A binder for this site on a putative pre-16S rRNA nuclease from Acidocella has to cover nonpolar side chains interspersed with charged and polar ones. Burying the first kind is generally favorable, while burying the second costs water contacts that need replacing.

Target sequence: MPLYNLADFSAQLAPGARLLGLDPGSKRIGVALSDVNRQIASPCTTLVRAKMKQNAAEIAAIAAKEGVGGLIIGLPLDGEQKLGPRAQAARDWAHGISAATGLPVAMVDESYTTAETHERLIEAGVSRARRDEIIDKLAAQAILQKALDALRA

The starting design is a helical minibinder of 93 residues: DEDEEEEEIKKILRRIFRYAKYYIKEAKQEYKQAKKKGDDDDDVDEDFREKVIMLIIAFLNRAERYLRKHGASKEDIEDFAFYFINKLKEELQ

In silico complex, binder last:
């Protein structure tokens, strides 16, 4: 299954299907979920980064439970807008997830800065371990929200 | 026209605020259900507190990104953040 641009991606979606946003990191995968009208992304959960088969099964289970019809995955571009090794690895992972789940995938480039978020979480008294999980979910939310905003435009 | 753009910005920010209120209200309902089951320990209270903090930040981040996209100054964004956080804290009272 190909990776779609957002216009072609939109055509793959059943009416009312929600979208899942994914931020695949080296240790964890941040997950965010859209509403049924695809207007708002909210943080959902964090998965432990594992082998493709396991993570795809976990994502498919969330998608079945929540009525998800498409996936938005973050694309880490460098400042030269080139496909560096991290971007190619993310594209390879996205292809694998799409093939294993049967869900259409589009990718968005979203630079999510964490410094201000880190400060706010520290001020609020959130423990270090919990901050990392929250930040992963918020990054996924930002990735998904960028796609939702673009699909409405 | 700047007046039309400014009014559209206010409309979008109000919409973001309404979504934040909605998700915080859902979290309060989940918390109340946990308390009704007799799960009145510190873990339930802390989980609720962390979820509300996460939701406030999530929707604040969206509003701040939107404001930056439309040319808001750093000071204006900080003023908005203070207002946004305090208004949502009222929802917890």
């Amino acid at each position: 299954m190909p990776l779609y641009n957002l216009a072609d991606f939109s055509a793959q979606l059943a009416p009312g299907a929600r979208l899942l946003g994914l931020d695949p990191g080296s240790k964890r995968i941040g997950v965010a979920l859209s509403d049924v009208n695809r207007q708002i992304a909210s943080p959902c959960t964090t998965l432990v980064r594992a082998k493709m088969k396991q993570n795809a099964a976990e994502i498919a289970a969330i998608a079945a439970k929540e009525g998800v019809g498409g996936l938005i995955i973050g694309l880490p571009l460098d400042g030269e807008q080139k496909l560096g090794p991290r971007a190619q690895a993310a594209r390879d992972w996205a292809h694998g997830i799409s093939a294993a789940t049967g869900l259409p995938v589009a990718m968005v480039d979203e630079s999510y800065t964490t410094a201000e978020t880190h400060e706010r979480l520290i001020e609020a008294g959130v423990s270090r371990a919990r901050r990392d999980e929250i930040i992963d979910k918020l990054a996924a939310q930002a990735i998904l929200q960028k796609a939702l905003d673009a699909l409405r435009a | 026209d700047e007046d039309e753009e400014e009014e559209e910005i206010k409309k979008i920010l109000r919409r973001i605020f309404r979504y934040a209120k909605y998700y915080i209200k859902e979290a309060k309902q989940e918390y109340k259900q946990a308390k009704k089951k007799g799960d009145d320990d510190d873990d339930v209270d802390e989980d609720f507190r962390e979820k509300v903090i996460m939701l406030i930040i999530a929707f604040l981040n969206r509003a701040e990104r939107y404001l930056r996209k439309h040319g808001a100054s750093k000071e204006d964004i900080e003023d908005f953040a203070f207002y946004f956080i305090n208004k949502l804290k009222e929802e917890l009272q």

Its second helix lies across the target's P43, L121, I134 and L138, with the target's R120, R130, D149 and R152 nearby, while its first helix reaches the target's Q39 and I40. Every structure and outcome here is computed, and none is measured. All mutations are in the binder, and each variant is made from the running best.

Do Y19->I and A81->W together strengthen binding to the target?

Result: No, predicted binding gets weaker. In the first helix, I19 still rests on the target's I40 but cannot make the tyrosine's hydrogen bond to Q39. In the third helix, W81 leans on the target's R120, which alanine hardly reached. The binder's N61 also loses its hydrogen bond to the target's Y112. Either mutation could be responsible, and neither is kept.

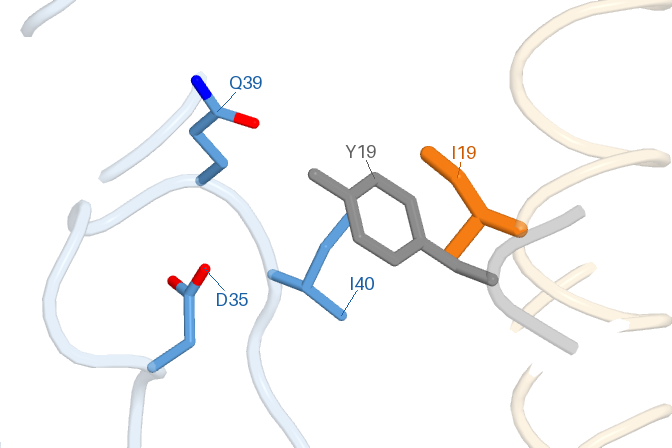
Position 19 with Y19->I, the old side chain in gray, the new in orange, and the target's D35, Q39 and I40 in blue. Dashes in these pictures mark polar contacts in a single prediction; a bond that most other predictions lack is treated as absent in the text.

Does the binder bind the target better with R62->L?

Result: Yes, it is predicted to bind better. R62, in the second helix, forms a salt bridge with the target's D149 but also sits near the positive R152. Leucine gives up both the attraction and the repulsion, keeps the packing on the target's I40 and Q145, and adds Q141. An uncharged side chain probably suits this spot of mixed charge. This variant becomes the running best.

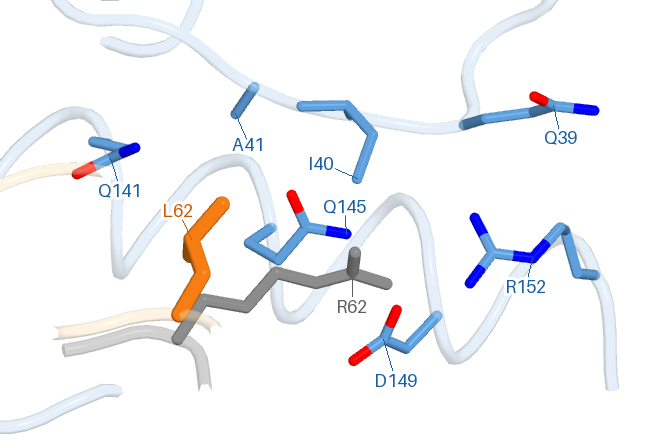
R62->L beside the target's I40, Q141, Q145, D149 and R152.

Were the binder to carry E50->Q, how would it fare against the running best?

Result: Likely on par. Early in the second helix, E50 forms a salt bridge with the target's R130. Glutamine lies against the same arginine and makes a hydrogen bond instead, which apparently serves about as well. E50 stays.

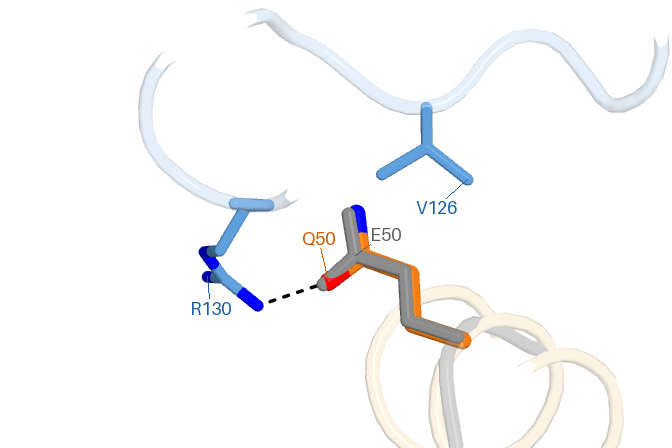
E50->Q with the target's V126 and R130.

Does L60->Y strengthen binding?

Result: No, modelled binding gets weaker. Both side chains lie against the target's R120, so the larger ring finds no new partner, and the salt bridge from the binder's R68 to the target's E116 disappears. The extra bulk may disturb this edge of the interface. L60 stays.

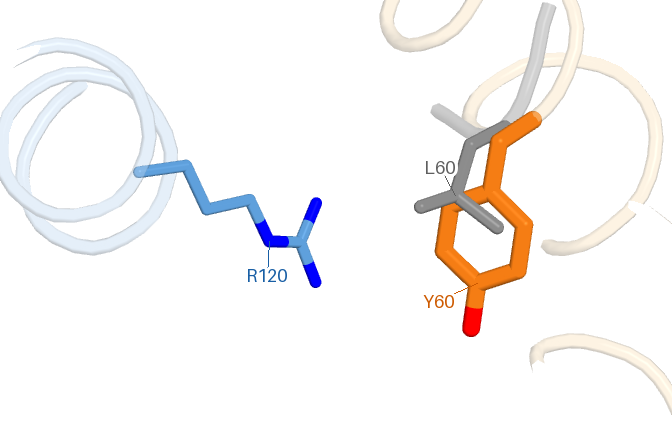
L60->Y next to the target's R120.

Does the binder bind better with E50->K and I53->V?

Result: No, it is expected to bind worse. Lysine replaces the salt bridge to the target's R130 with a meeting of positive charges. A helical turn away, the shorter V53 still touches the target's A124 but no longer reaches V126. Repulsion and lost packing are both plausible causes, and both mutations are dropped.

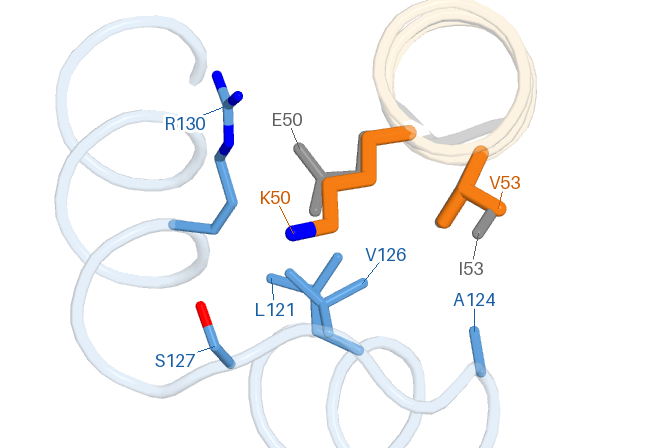
E50->K and I53->V near the target's A124, V126 and R130.

How would a binder carrying A58->E fare?

Result: Likely far worse than the running best. A58 sits against the target's P43, with its backbone close enough to hydrogen-bond to Q141. With glutamate, the binder has no reliably predicted position on the target. A long, charged side chain probably cannot fit this close approach. A58 stays.

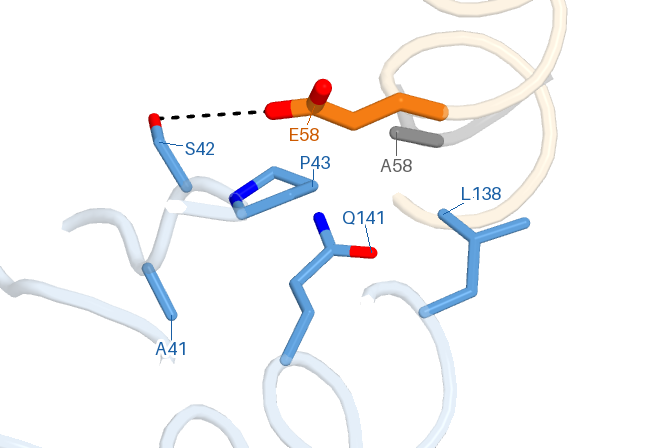
A58->E among the target's S42, P43, L138 and Q141.

Do Y19->T and E50->D strengthen binding?

Result: Yes, predicted binding is stronger. T19 keeps contact with the target's I40 while giving up the hydrogen bond that the tyrosine makes to D35 in the running best. D50 keeps the salt bridge to the target's R130 with a shorter side chain, and the binder's I57 gains contact with the target's R120. These contacts do not clearly explain the gain or assign it to either mutation. Both enter the running best.

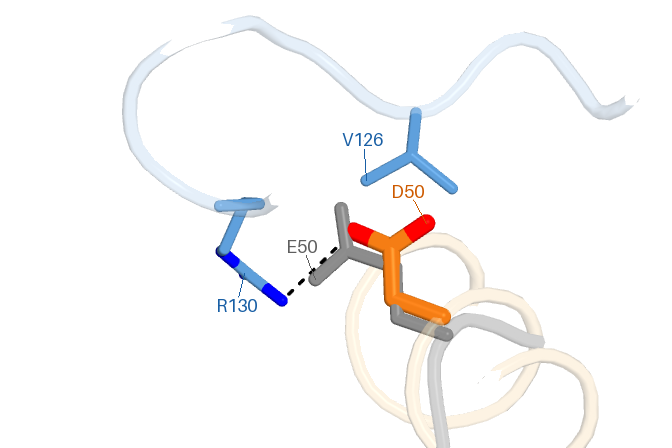
E50->D with the target's V126 and R130.

Does the binder bind better with M54->K and E64->D?

Result: No, the prediction is far worse, and no dependable binding arrangement emerges. M54 lies on the target's nonpolar P43 and I134, where a lysine charge would be costly to bury. E64 pairs with the target's R120, which the shorter aspartate might struggle to reach. Chemistry points more toward the lysine, but the two are not tested apart. Neither is kept.

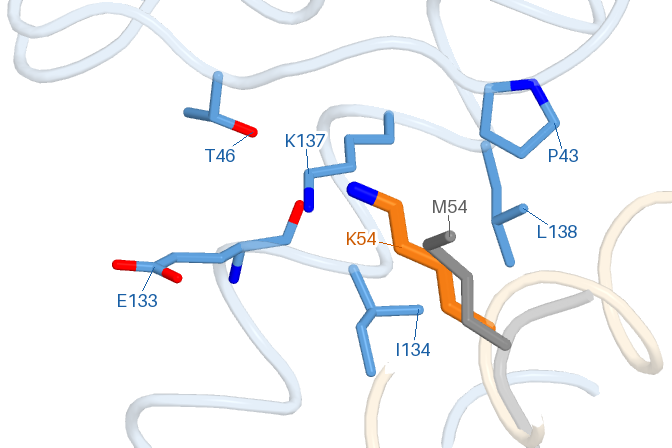
M54->K laid onto the earlier design's pose, near the target's P43, I134, K137 and L138.

Were the binder to carry N61->M, how would it compare?

Result: Likely level with the running best. Methionine trades asparagine's hydrogen bond to the target's T117 for packing on E116, T117 and R120. Nearby, the binder's L60 loses contact with the target's R120, and the binder's R68 loses its salt bridge. Gains and losses seem to cancel, and N61 stays.

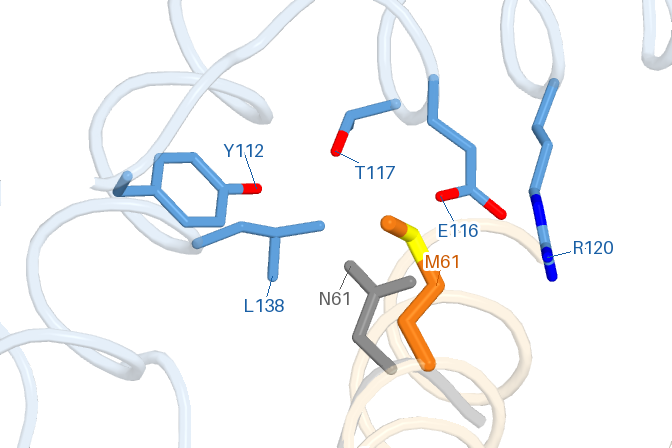
N61->M beside the target's E116, T117 and R120.

Do K10->R, R14->K, F17->Y and Q29->K strengthen binding?

Result: No, computed binding stays about the same. These first-helix positions have no lasting contact with the target before or after, which probably explains the lack of effect. The mutations are not carried forward.

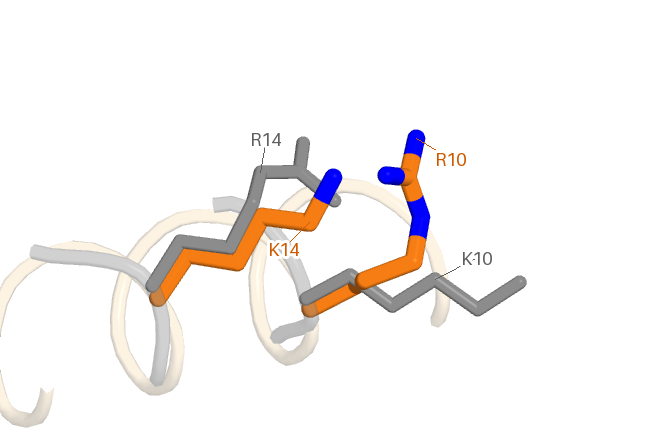
K10->R and R14->K, with no target residue close enough to be drawn.

Does the binder bind better with A58->F, N61->Y, Y66->E and A81->V?

Result: No, it is predicted to bind far worse. F58 meets the target's Q141 and Q145 but loses alanine's contact with P43 and the backbone hydrogen bond to Q141. Y61 leaves the target's T117 for E110, Y112 and A142. E66 forfeits the tyrosine's hydrogen bonds to the target's Q145 and D149, while V81 hardly reaches the target. Crowding at 58 would fit the glutamate result, though this group cannot establish it. All are discarded.

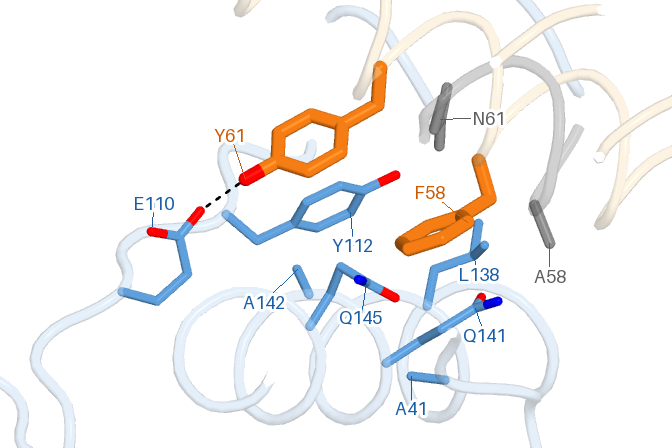
A58->F and N61->Y among the target's E110, Y112, Q141, A142 and Q145.

How would the binder fare with F59->H?

Result: Likely on par with the running best. F59, in the second helix, covers the target's I40 and S42. Histidine gives up that packing but hydrogen-bonds to S42, so a polar ring seems a fair exchange for a nonpolar one. The running best keeps F59.

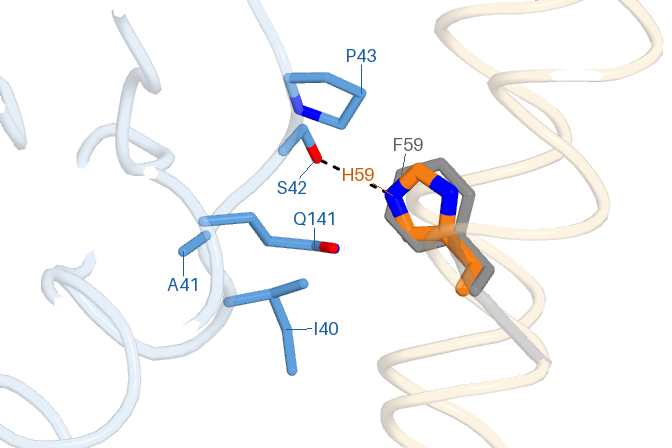
F59->H near the target's I40 and S42.

Does F59->L strengthen binding?

Result: No, predicted binding weakens. Leucine only grazes the target's I40, S42 and Q141, and the binder's L62 loses its contact with Q141. Unlike histidine, leucine offers no hydrogen bond in return for the lost packing, which may account for the difference. It is not kept.

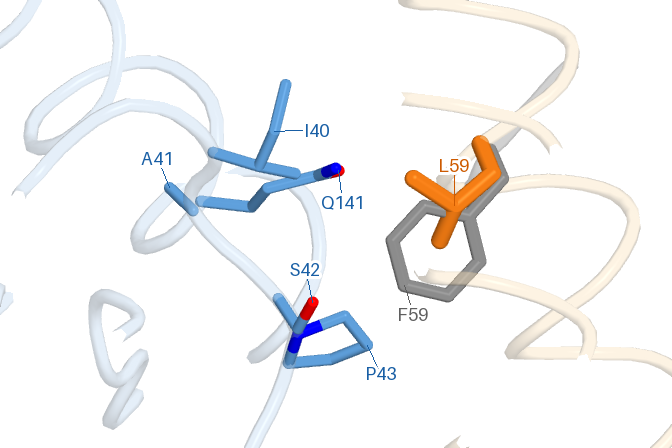
F59->L near the target's I40, S42 and Q141.

Does the binder bind better with R15->L, D47->A, D50->E and F59->P?

Result: No, modelled binding is worse. L15 keeps the packing on the target's Q39 and I40 but loses arginine's hydrogen bond to Q39. A47 gives up a salt bridge to the target's R130, while E50 retains one. P59 loses contact with the target's I40 and S42, and a mid-helix proline also interrupts backbone hydrogen bonding. That makes it a likely suspect, though unproven. None is carried forward.

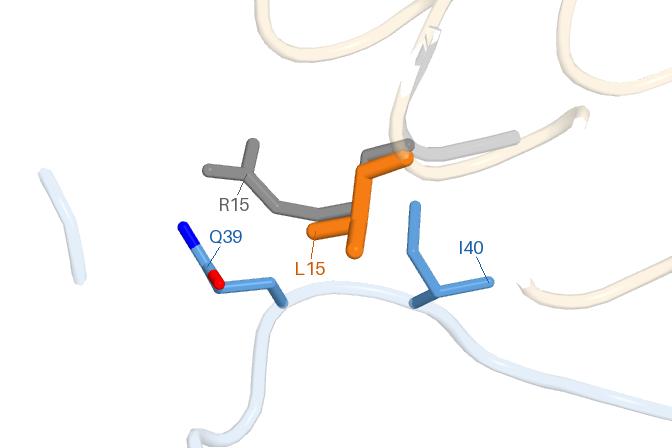
R15->L beside the target's Q39 and I40.

Were the binder to carry I53->D, M54->I, L62->I and R65->Q, how would it fare?

Result: Likely far worse than the running best. D53 puts a charge beside the target's nonpolar A124 and V126 and loses most of that contact. Q65 loses arginine's salt bridges to the target's E110 and D149 and its hydrogen bond to the backbone of A142. I54 and I62 keep their predecessors' partners, so the changes at 53 and 65 look the likelier causes. The whole set is dropped.

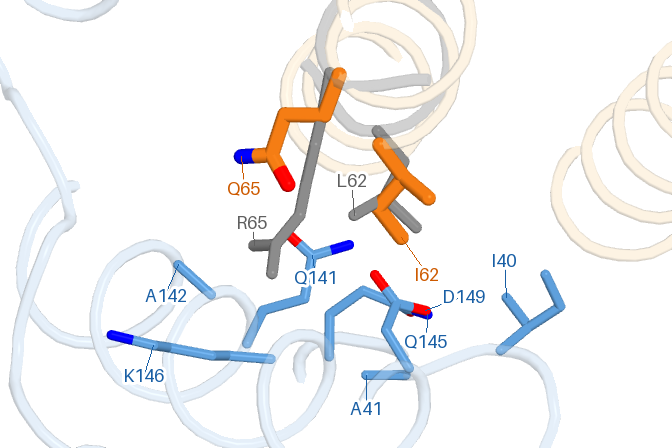
L62->I and R65->Q near the target's Q141, A142, Q145 and D149.

Do R15->L, A58->G, F59->H and L62->Y strengthen binding?

Result: Yes, binding is predicted to be stronger. Y62 lies along the target's I40, Q145 and D149 and hydrogen-bonds to Q145, D149 and R152, as the binder's Y66 loses its own bonds to Q145 and D149. A neutral hydroxyl can both donate and accept hydrogen bonds, which may suit these mixed charges. G58 keeps the backbone bond to the target's Q141, H59 bonds to S42, and L15 rests on Q39 and I40. F59->H made little difference alone, and the others are not isolated, so the credit stays with the group. This becomes the running best.

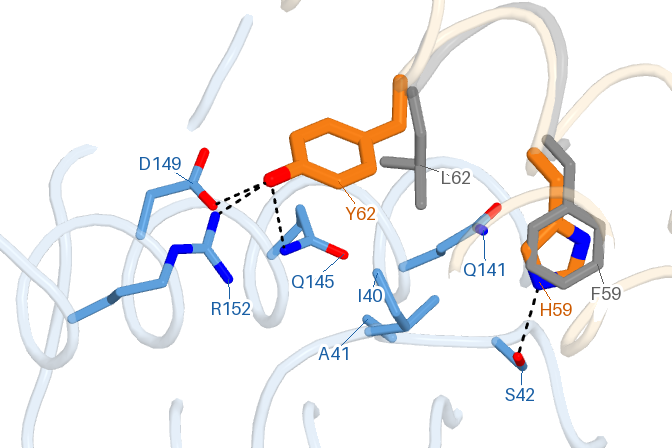
L62->Y and F59->H with the target's I40, S42, Q145, D149 and R152.

Does the binder bind better with R49->H?

Result: No, it is expected to bind about the same. In the running best, R49 has no persistent target contact. Histidine adds a hydrogen bond to the backbone of the target's A124, but the binder's I53 and N61 lose contacts with the target's V126 and R120, respectively, perhaps offsetting it. R49 stays.

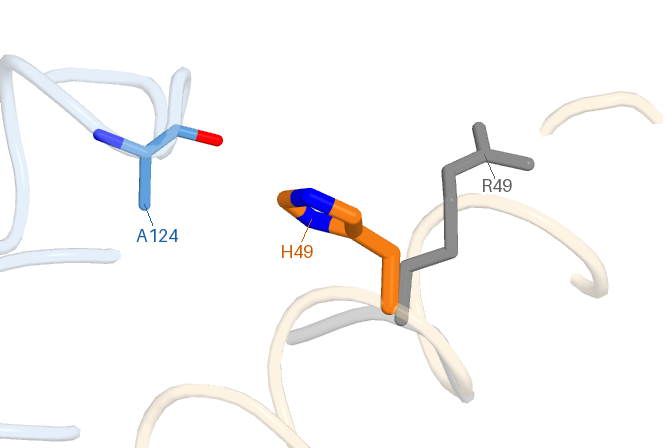
R49->H beside the target's A124.

The best design overall carries R15->L, Y19->T, E50->D, A58->G, F59->H and R62->Y, the last by way of leucine. It is predicted to bind far better than the starting design, with a confidently modelled interface.

Final sequence: DEDEEEEEIKKILRLIFRTAKYYIKEAKQEYKQAKKKGDDDDDVDEDFRDKVIMLIIGHLNYAERYLRKHGASKEDIEDFAFYFINKLKEELQ

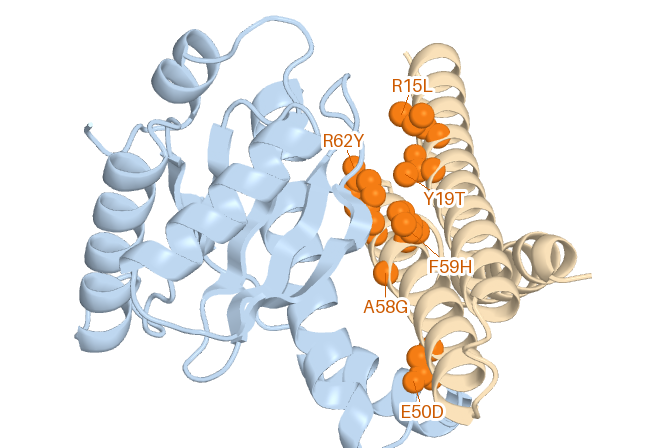
The whole final complex, with the target in pale blue, the binder in pale orange, and side chains that differ from the start as orange spheres.

The predictions favor a binder whose second helix carries most of the interface, with nonpolar I53, M54, L55 and I57 covering the target's P43, L121, A124, V126, I134 and L138. They favor a very small residue at binder position 58, where the backbone meets the target's Q141, and a ring at 59, either phenylalanine or histidine, against the target's S42. Position 62 does best uncharged, as leucine or, in the best combination, a tyrosine that hydrogen-bonds to the target's Q145, D149 and R152.

Around this core, the best design faces the target's R130 with acidic E46, D47 and D50, although neutral glutamine is tolerated at 50. The binder's E64 pairs with the target's R120, position 61 accepts asparagine or methionine, and L15 and T19 of the first helix rest on the target's I40.

The predictions argue against glutamate at binder position 58, leucine at 59 and tyrosine at 60. Less firmly, because these come only in groups, they argue against charge at 53 or 54, a large ring at 58, proline at 59, lysine facing the target's R130, and removal of the binder's R65.